Side-chain preferences of a nanobody against a Bacillales ribosomal subunit interface protein

A helical tyrosine flanked by aspartates distinguished the site addressed on the target, a ribosomal subunit interface protein from Bacillales. The binder was a nanobody, with both chains numbered sequentially rather than by an antibody convention. All structures and effects on binding were computed, and amount to plausible estimates rather than measurements.

Target sequence: MIRFEIHGDNLTITDAIRNYIEEKIGKLERYFNDVPNAVAHVKVKTYSNSATKIEVTIPLKNVTLRAEERNDDLYAGIDLINNKLERQVSKI

Starting nanobody, the first lead: EVQLVESGGGLVQTGGSLRLSCTASGSLFNVNWMGWYRQVPGTQYELVAGITGKGYLIYEDSVKGRFTISRDNAKNTLYLQMNSLKPEDTGMYYCAGEWYGSTSMSWGQGTQVTVSS

Co-folded model of the target and the binder:
């Protein structure tokens, strides 16, 4: 099971935001053969122009998965990050 | 606090359709997030479909092309149209929403959906 460490910079990580991050990114664990207690480090930052930057880092045994995305919609940004991470992990 | 009331659940055969409704006690104008969740007893909730405050639509992969989320702001109501239902869709369906200024979601009581084979 993936554990999540979620940090918001200039925004509050609400229950809806946390739940979506955990639901979407958590499904990547189906690819994690060697790391039974992986930790996903998530940073979410809001800028003065309403854009949101999301960074996700997941250290694994032999590789670190990392993606970042800037998007006006936080949830759309999480979807794009998940696509990037899924592409990385499916090649292991 | 906004109250949410679901309706429209029931028993249906495989391949059938249901439309769930969720009526809010307040306006949907300031909603940041609304979604439909489902749970089979003894399992975690899973997101089925969501709509963000900016109108971005989210669907769980297993329901894409079969389910449609929508809302009617005049009626303060969120809908889930469920077509081509499968036994795997069986569960308690909950409406949840998060309004601007709140850090937590408001949850409905749920409506049962049972799909027979």
């Amino acid at each position: 099971m993936i554990r999540f460490e979620i940090h918001g910079d200039n925004l509050t990580i609400t229950d809806a935001i946390r739940n979506y991050i955990e639901e979407k990114i958590g499904k990547l664990e189906r690819y994690f053969n060697d790391v039974p207690n992986a930790v996903a480090h998530v940073k979410v930052k809001t800028y003065s122009n309403s854009a949101t930057k999301i960074e996700v880092t997941i250290p694994l045994k032999n590789v670190t998965l990392r993606a970042e995305e800037r998007n006006d919609d936080l949830y759309a940004g999480i979807d794009l990050i998940n696509n990037k991470l899924e592409r990385q992990v499916s090649k292991i | 606090e906004v109250q949410l009331v679901e309706s429209g659940g029931g028993l249906v055969q495989t391949g059938g359709s249901l439309r769930l409704s969720c009526t809010a006690s307040g306006s949907l104008f300031n909603v940041n997030w609304m979604g439909w969740y489902r749970q089979v007893p003894g399992t975690q909730y899973e997101l089925v479909a969501g709509i963000t405050g900016k109108g971005y639509l989210i669907y769980e992969d297993s329901v894409k092309g079969r389910f449609t989320i929508s809302r009617d702001n005049a009626k303060n109501t969120l809908y889930l149209q469920m077509n081509s239902l499968k036994p795997e869709d069986t569960g308690m369906y909950y409406c949840a929403g998060e309004w601007y200024g709140s850090t937590s979601m408001s949850w409905g009581q749920g409506t049962q959906v049972t799909v027979s084979s």

(1) W33M replaced a CDR1 tryptophan that packed against the target's Ala16 and Tyr75. Introducing it raised the predicted affinity, and the variant became the current lead. Methionine kept the Tyr75 contact but not Ala16, while the binder's Lys54 gained a hydrogen bond to the backbone of target Ser50. A slimmer, flexible side chain may have settled more easily beside the tyrosine.

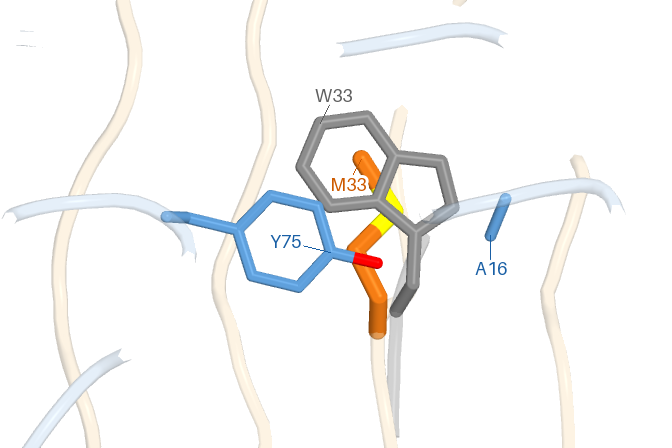
W33M beside target Ala16 and Tyr75, with the old side chain gray, the new one orange and target residues blue. The close-ups each come from a single predicted structure, whose polar contacts are dashed; the discussion ignores those that don't recur across predictions.

(2) Y56F removed the hydroxyl from a CDR2 tyrosine that lay against target Asp73, Tyr75, Ala76 and Asp79 and hydrogen-bonded to Asp79. Predicted engagement waned sharply, and the change was discarded. The variant could not be placed reliably on the target. Since the ring was preserved, the hydroxyl's bond to Asp79 was probably critical.

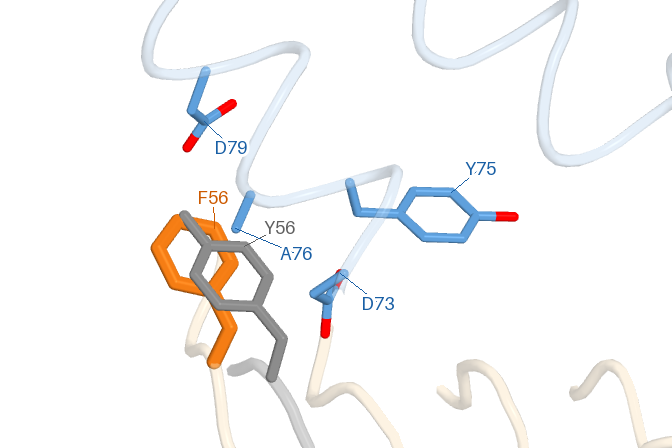
Y56F with target Asp73, Tyr75, Ala76 and Asp79.

(3) In T52S+I58M+S102G, CDR2 Thr52 had hydrogen-bonded to target Asp73 and packed against it and Tyr75, Ile58 had rested on target Tyr20 and Tyr75, and CDR3 Ser102 had grazed target Thr14. The computed outcome against the current lead was a gain, and all three changes were carried forward. Serine kept the hydrogen bond and Tyr75 contact, methionine met the same tyrosines, and glycine remained peripheral. Easier packing around Tyr75 was plausible, but no single change could be credited.

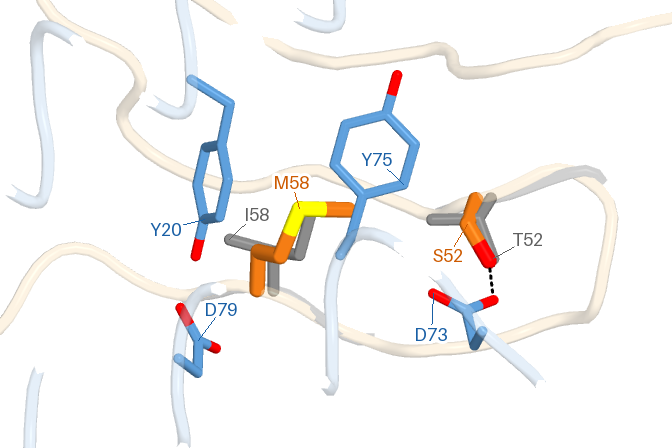
T52S and I58M with target Tyr20, Asp73, Tyr75 and Asp79.

(4) F29S+M34I+Y100L altered two CDR1 residues and one in CDR3, none in steady contact with the target. Affinity was estimated to be higher than that of the current lead, which this variant replaced. The new side chains also stayed off the target, but the binder's Asn32 now hydrogen-bonded to target Thr14 and Tyr75 and packed against the latter. Together, the changes may have repositioned CDR1.

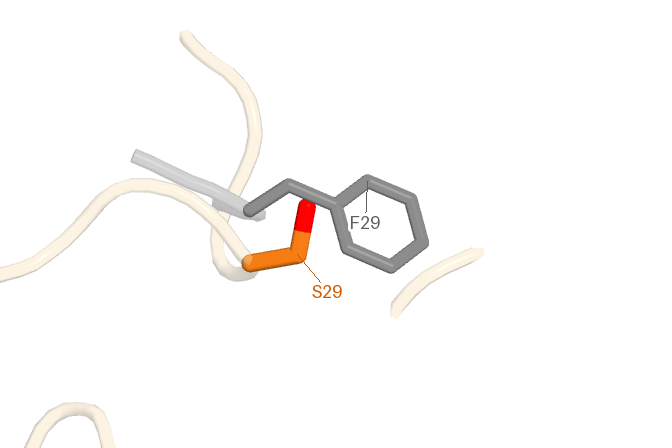
F29S, with no target residue near enough to be drawn.

(5) N32R+M33L+Y59F changed that asparagine, the methionine now lying against target Ala16 and Tyr75, and a CDR2 tyrosine that brushed target Lys24. Introducing them greatly lowered the predicted affinity, and none was kept. Leucine and phenylalanine preserved their predecessors' contacts, whereas arginine merely packed against Thr14. The lost hydrogen bonds of Asn32 were the likeliest cause, although this was not isolated.

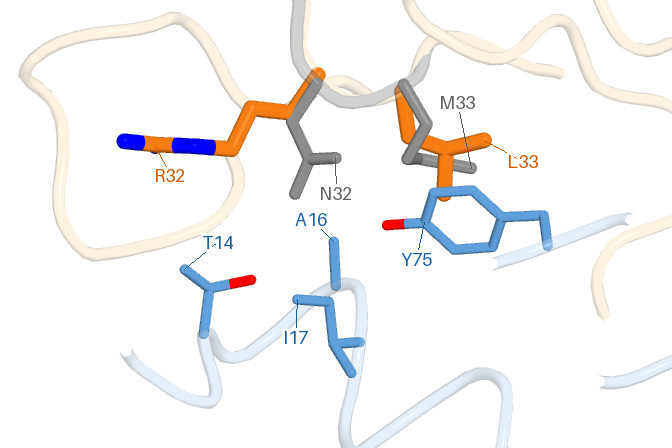
N32R and M33L with target Thr14, Ala16, Ile17 and Tyr75.

(6) S52N enlarged the serine that hydrogen-bonded to target Asp73 and touched Tyr75. Modelled engagement fell steeply, so serine was retained. Asparagine made the same contacts, but the binder shifted and its Asn32 lost hold of target Thr14 and Tyr75. The larger amide apparently fitted only at the expense of CDR1.

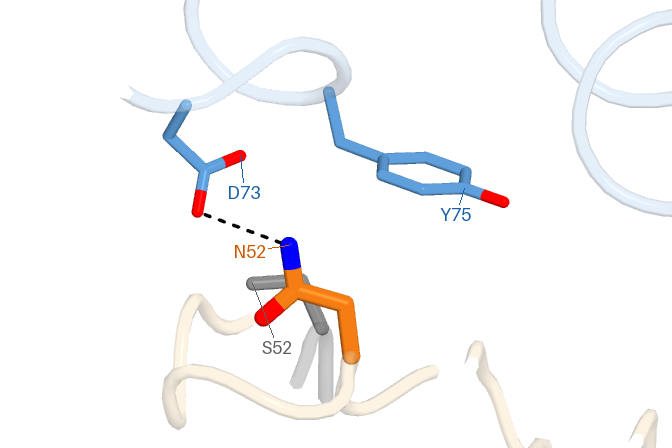
S52N with target Asp73 and Tyr75.

(7) N32F put an aromatic ring in place of the amide bonded to target Thr14 and Tyr75. The predicted outcome was a heavy loss, leaving the current lead in place. Phenylalanine packed against target Ile17 and Tyr75 without hydrogen bonding. Contacts from binder Met33, Glu98 and Thr103 to target Ala16, Asp15 and Thr14, respectively, also disappeared, suggesting that the bulky ring disturbed its neighbours.

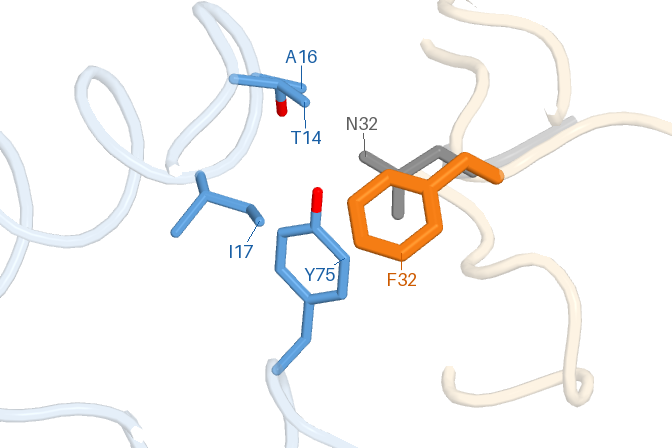
N32F with target Thr14, Ala16, Ile17 and Tyr75.

(8) N32I exchanged the same partner of target Thr14 and Tyr75 for a branched hydrophobic residue. Affinity was estimated to be far below that of the current lead, and the change was dropped. Isoleucine scarcely reached Tyr75. Binder Lys54 gained packing against target Asp72, but the Met33 contact with Ala16, the Glu98 bond to Asp15 and the salt bridge from binder Glu60 to target Lys27 were lost. Position 32 thus seemed to need polarity as well as modest size.

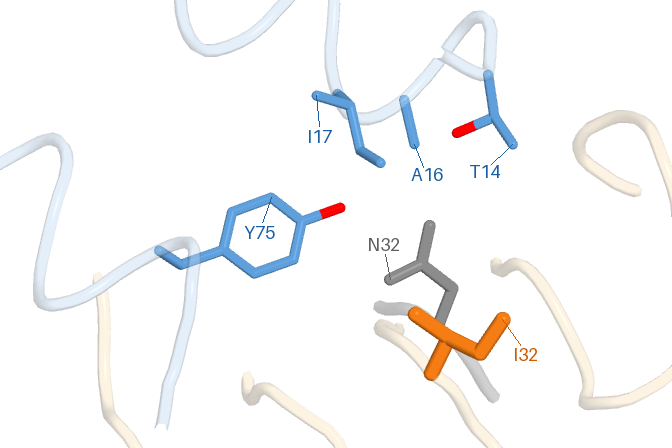
N32I with target Thr14, Ala16, Ile17 and Tyr75.

(9) Y56L+E98F+M105N replaced the tyrosine bonded to target Asp79 and two CDR3 residues. Glu98 had hydrogen-bonded to target Thr14 and the backbone of Asp15 and Ala16, and Met105 had packed against Ala16. Introducing the set cut the predicted affinity severely, and it was rejected. No dependable binding arrangement emerged. Phenylalanine could not cap the start of a helix as glutamate apparently had, but losing Tyr56 might have sufficed.

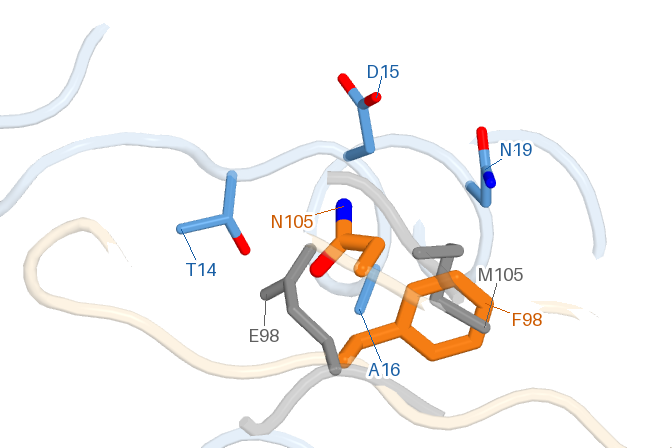
E98F and M105N, laid onto the lead's pose, with target Thr14, Asp15, Ala16 and Asn19.

(10) Y56E substituted a carboxylate for the tyrosine lying across target Asp73, Tyr75, Ala76 and Asp79. Computed engagement weakened drastically, and the current lead stood. The variant's position was uncertain. Glutamate lacked both ring and hydrogen-bond donor, and was probably repelled by the aspartates.

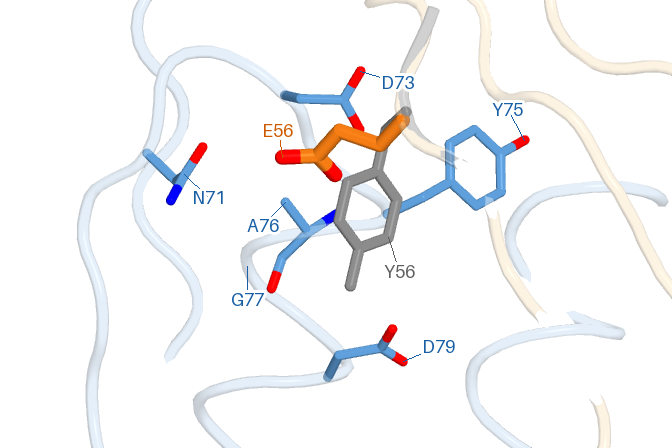
Y56E, laid onto the lead's pose, with target Asn71, Asp73, Tyr75, Ala76, Gly77 and Asp79.

(11) N32K+Y56E+E98Q changed the binder's hydrogen-bonding partners for target Thr14 and Tyr75, for Asp79, and for the Thr14 to Ala16 stretch, respectively. The modelled outcome was a large loss, and nothing was carried forward. Again the binder found no convincing placement. Y56E had been very damaging alone, so little could be inferred about lysine or glutamine.

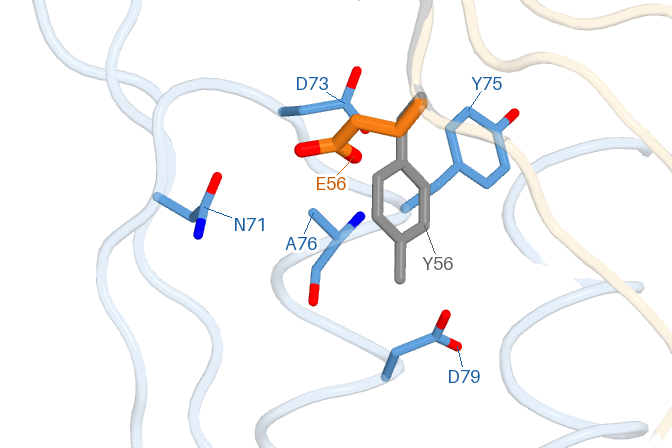
Y56E from this combination, laid onto the lead's pose, with target Asn71, Asp73, Tyr75, Ala76 and Asp79.

(12) S104R lengthened a CDR3 serine that only skimmed target Asp15. Affinity was estimated to be close to that of the current lead, which was kept. Arginine also made only glancing contact and formed no salt bridge, presumably because it remained largely in solvent.

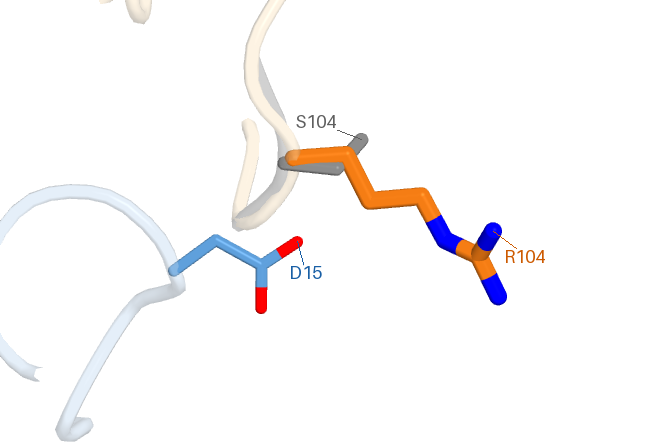
S104R with target Asp15.

(13) Y56L+E98D+G102Y replaced the tyrosine bonded to target Asp79, shortened the glutamate bonded to Thr14, Asp15 and Ala16, and enlarged the glycine bordering Thr14. Introducing these changes lowered the predicted affinity markedly, and they were abandoned. The complex could not be modelled with confidence. Aspartate may have fallen short of its partners, but leucine's inability to bond to Asp79 was explanation enough.

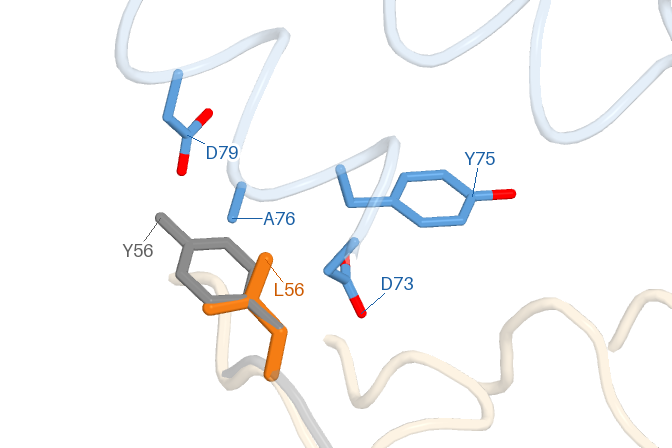
Y56L, laid onto the lead's pose, with target Asp73, Tyr75, Ala76 and Asp79.

(14) M33F+M58I+L100I changed the methionines that met target Ala16 and Tyr75 (Met33) and Tyr20 and Tyr75 (Met58), along with a leucine away from the interface. Predicted engagement declined greatly, so the current lead remained. Each replacement kept its predecessor's contacts or lack of them, yet binder Asn32 parted from target Thr14 and Tyr75. Stiffer side chains around Tyr75 may have displaced it, though the individual effects were unresolved.

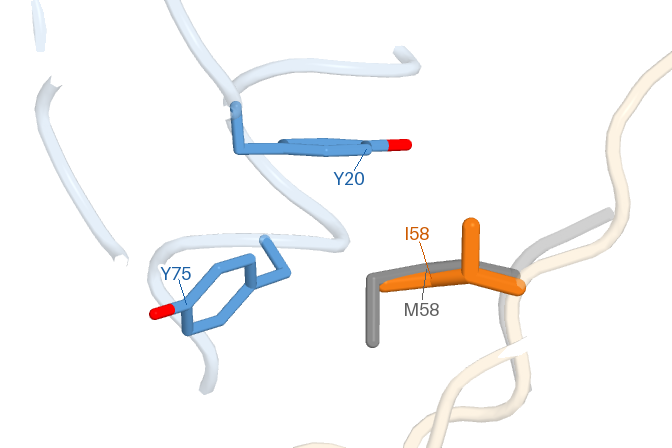
M58I with target Tyr20 and Tyr75.

(15) S52G removed the side chain that hydrogen-bonded to target Asp73 and lay against Tyr75. The computed outcome was a loss, milder than with asparagine, and serine stayed. Glycine lost the bond and hardly met Tyr75, while binder Asn32, Met33 and Lys54 ceased packing against target Tyr75, Ala16 and Asp73, respectively. A small hydroxyl side chain therefore seemed to steady the surrounding interface.

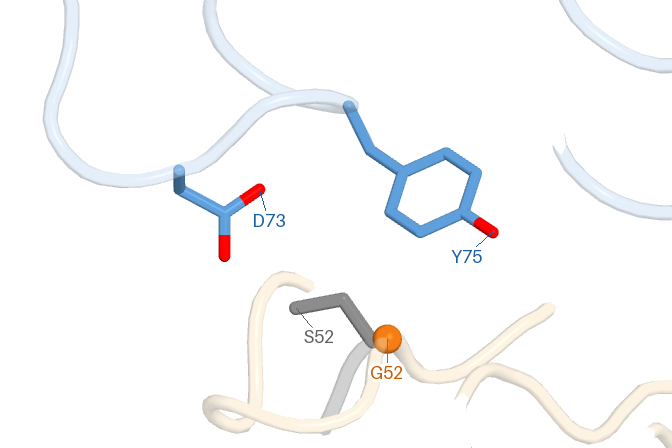
S52G with target Asp73 and Tyr75.

(16) Y56P placed proline where tyrosine had covered target Asp73, Tyr75 and Ala76 and bonded to Asp79. Affinity was estimated to be much lower than that of the current lead, and the change was rejected. No trustworthy pose resulted. Like the other replacements here, proline offered Asp79 no side-chain donor, and it may also have distorted CDR2.

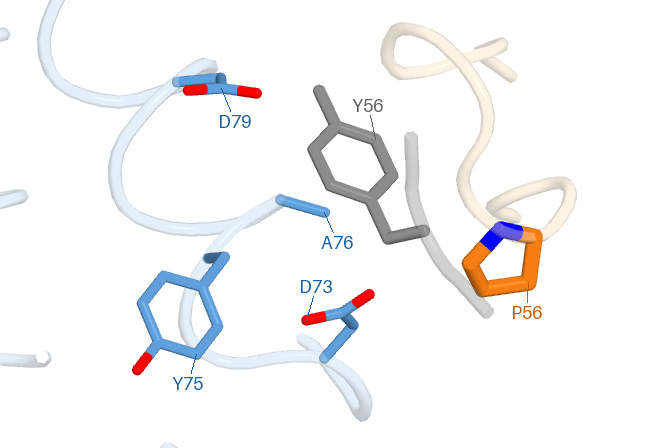
Y56P, laid onto the lead's pose, with target Asp73, Tyr75, Ala76 and Asp79.

The best design overall came from trial 4 and carried F29S+W33M+M34I+T52S+I58M+Y100L+S102G. Its interface was modelled confidently, and it was predicted to bind far better than the starting nanobody.

Final sequence: EVQLVESGGGLVQTGGSLRLSCTASGSLSNVNMIGWYRQVPGTQYELVAGISGKGYLMYEDSVKGRFTISRDNAKNTLYLQMNSLKPEDTGMYYCAGEWLGGTSMSWGQGTQVTVSS

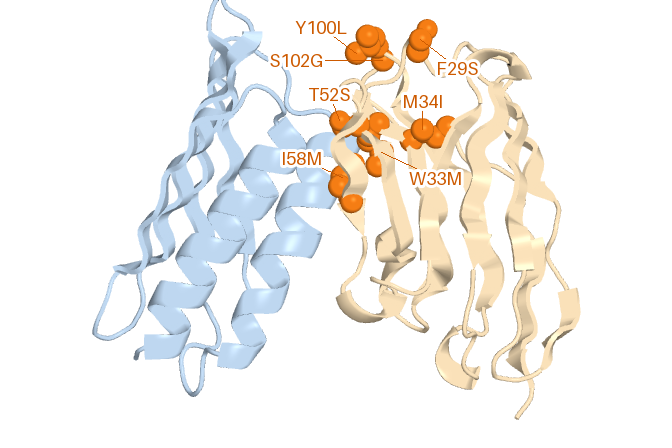
The final complex, with the target pale blue, the binder pale orange and side chains differing from the start as orange spheres.

The predictions favored a binder that enclosed target Tyr75 with closely fitted side chains: tyrosine at 56 to bond to Asp79, a small hydroxyl at 52 for Asp73, and asparagine at 32 to bridge Thr14 and Tyr75. Flexible methionines suited 33 and 58, although only the former was tested alone. Binder Glu98, Thr103 and Met105 held the target's Thr14 to Ala16 stretch, and Glu60 paired with Lys27, but their separate contributions were not established. The predictions argued against replacing Tyr56, placing hydrophobic residues at 32, or enlarging position 52 to asparagine or stripping it to glycine, while positive charge at 104 offered no evident benefit.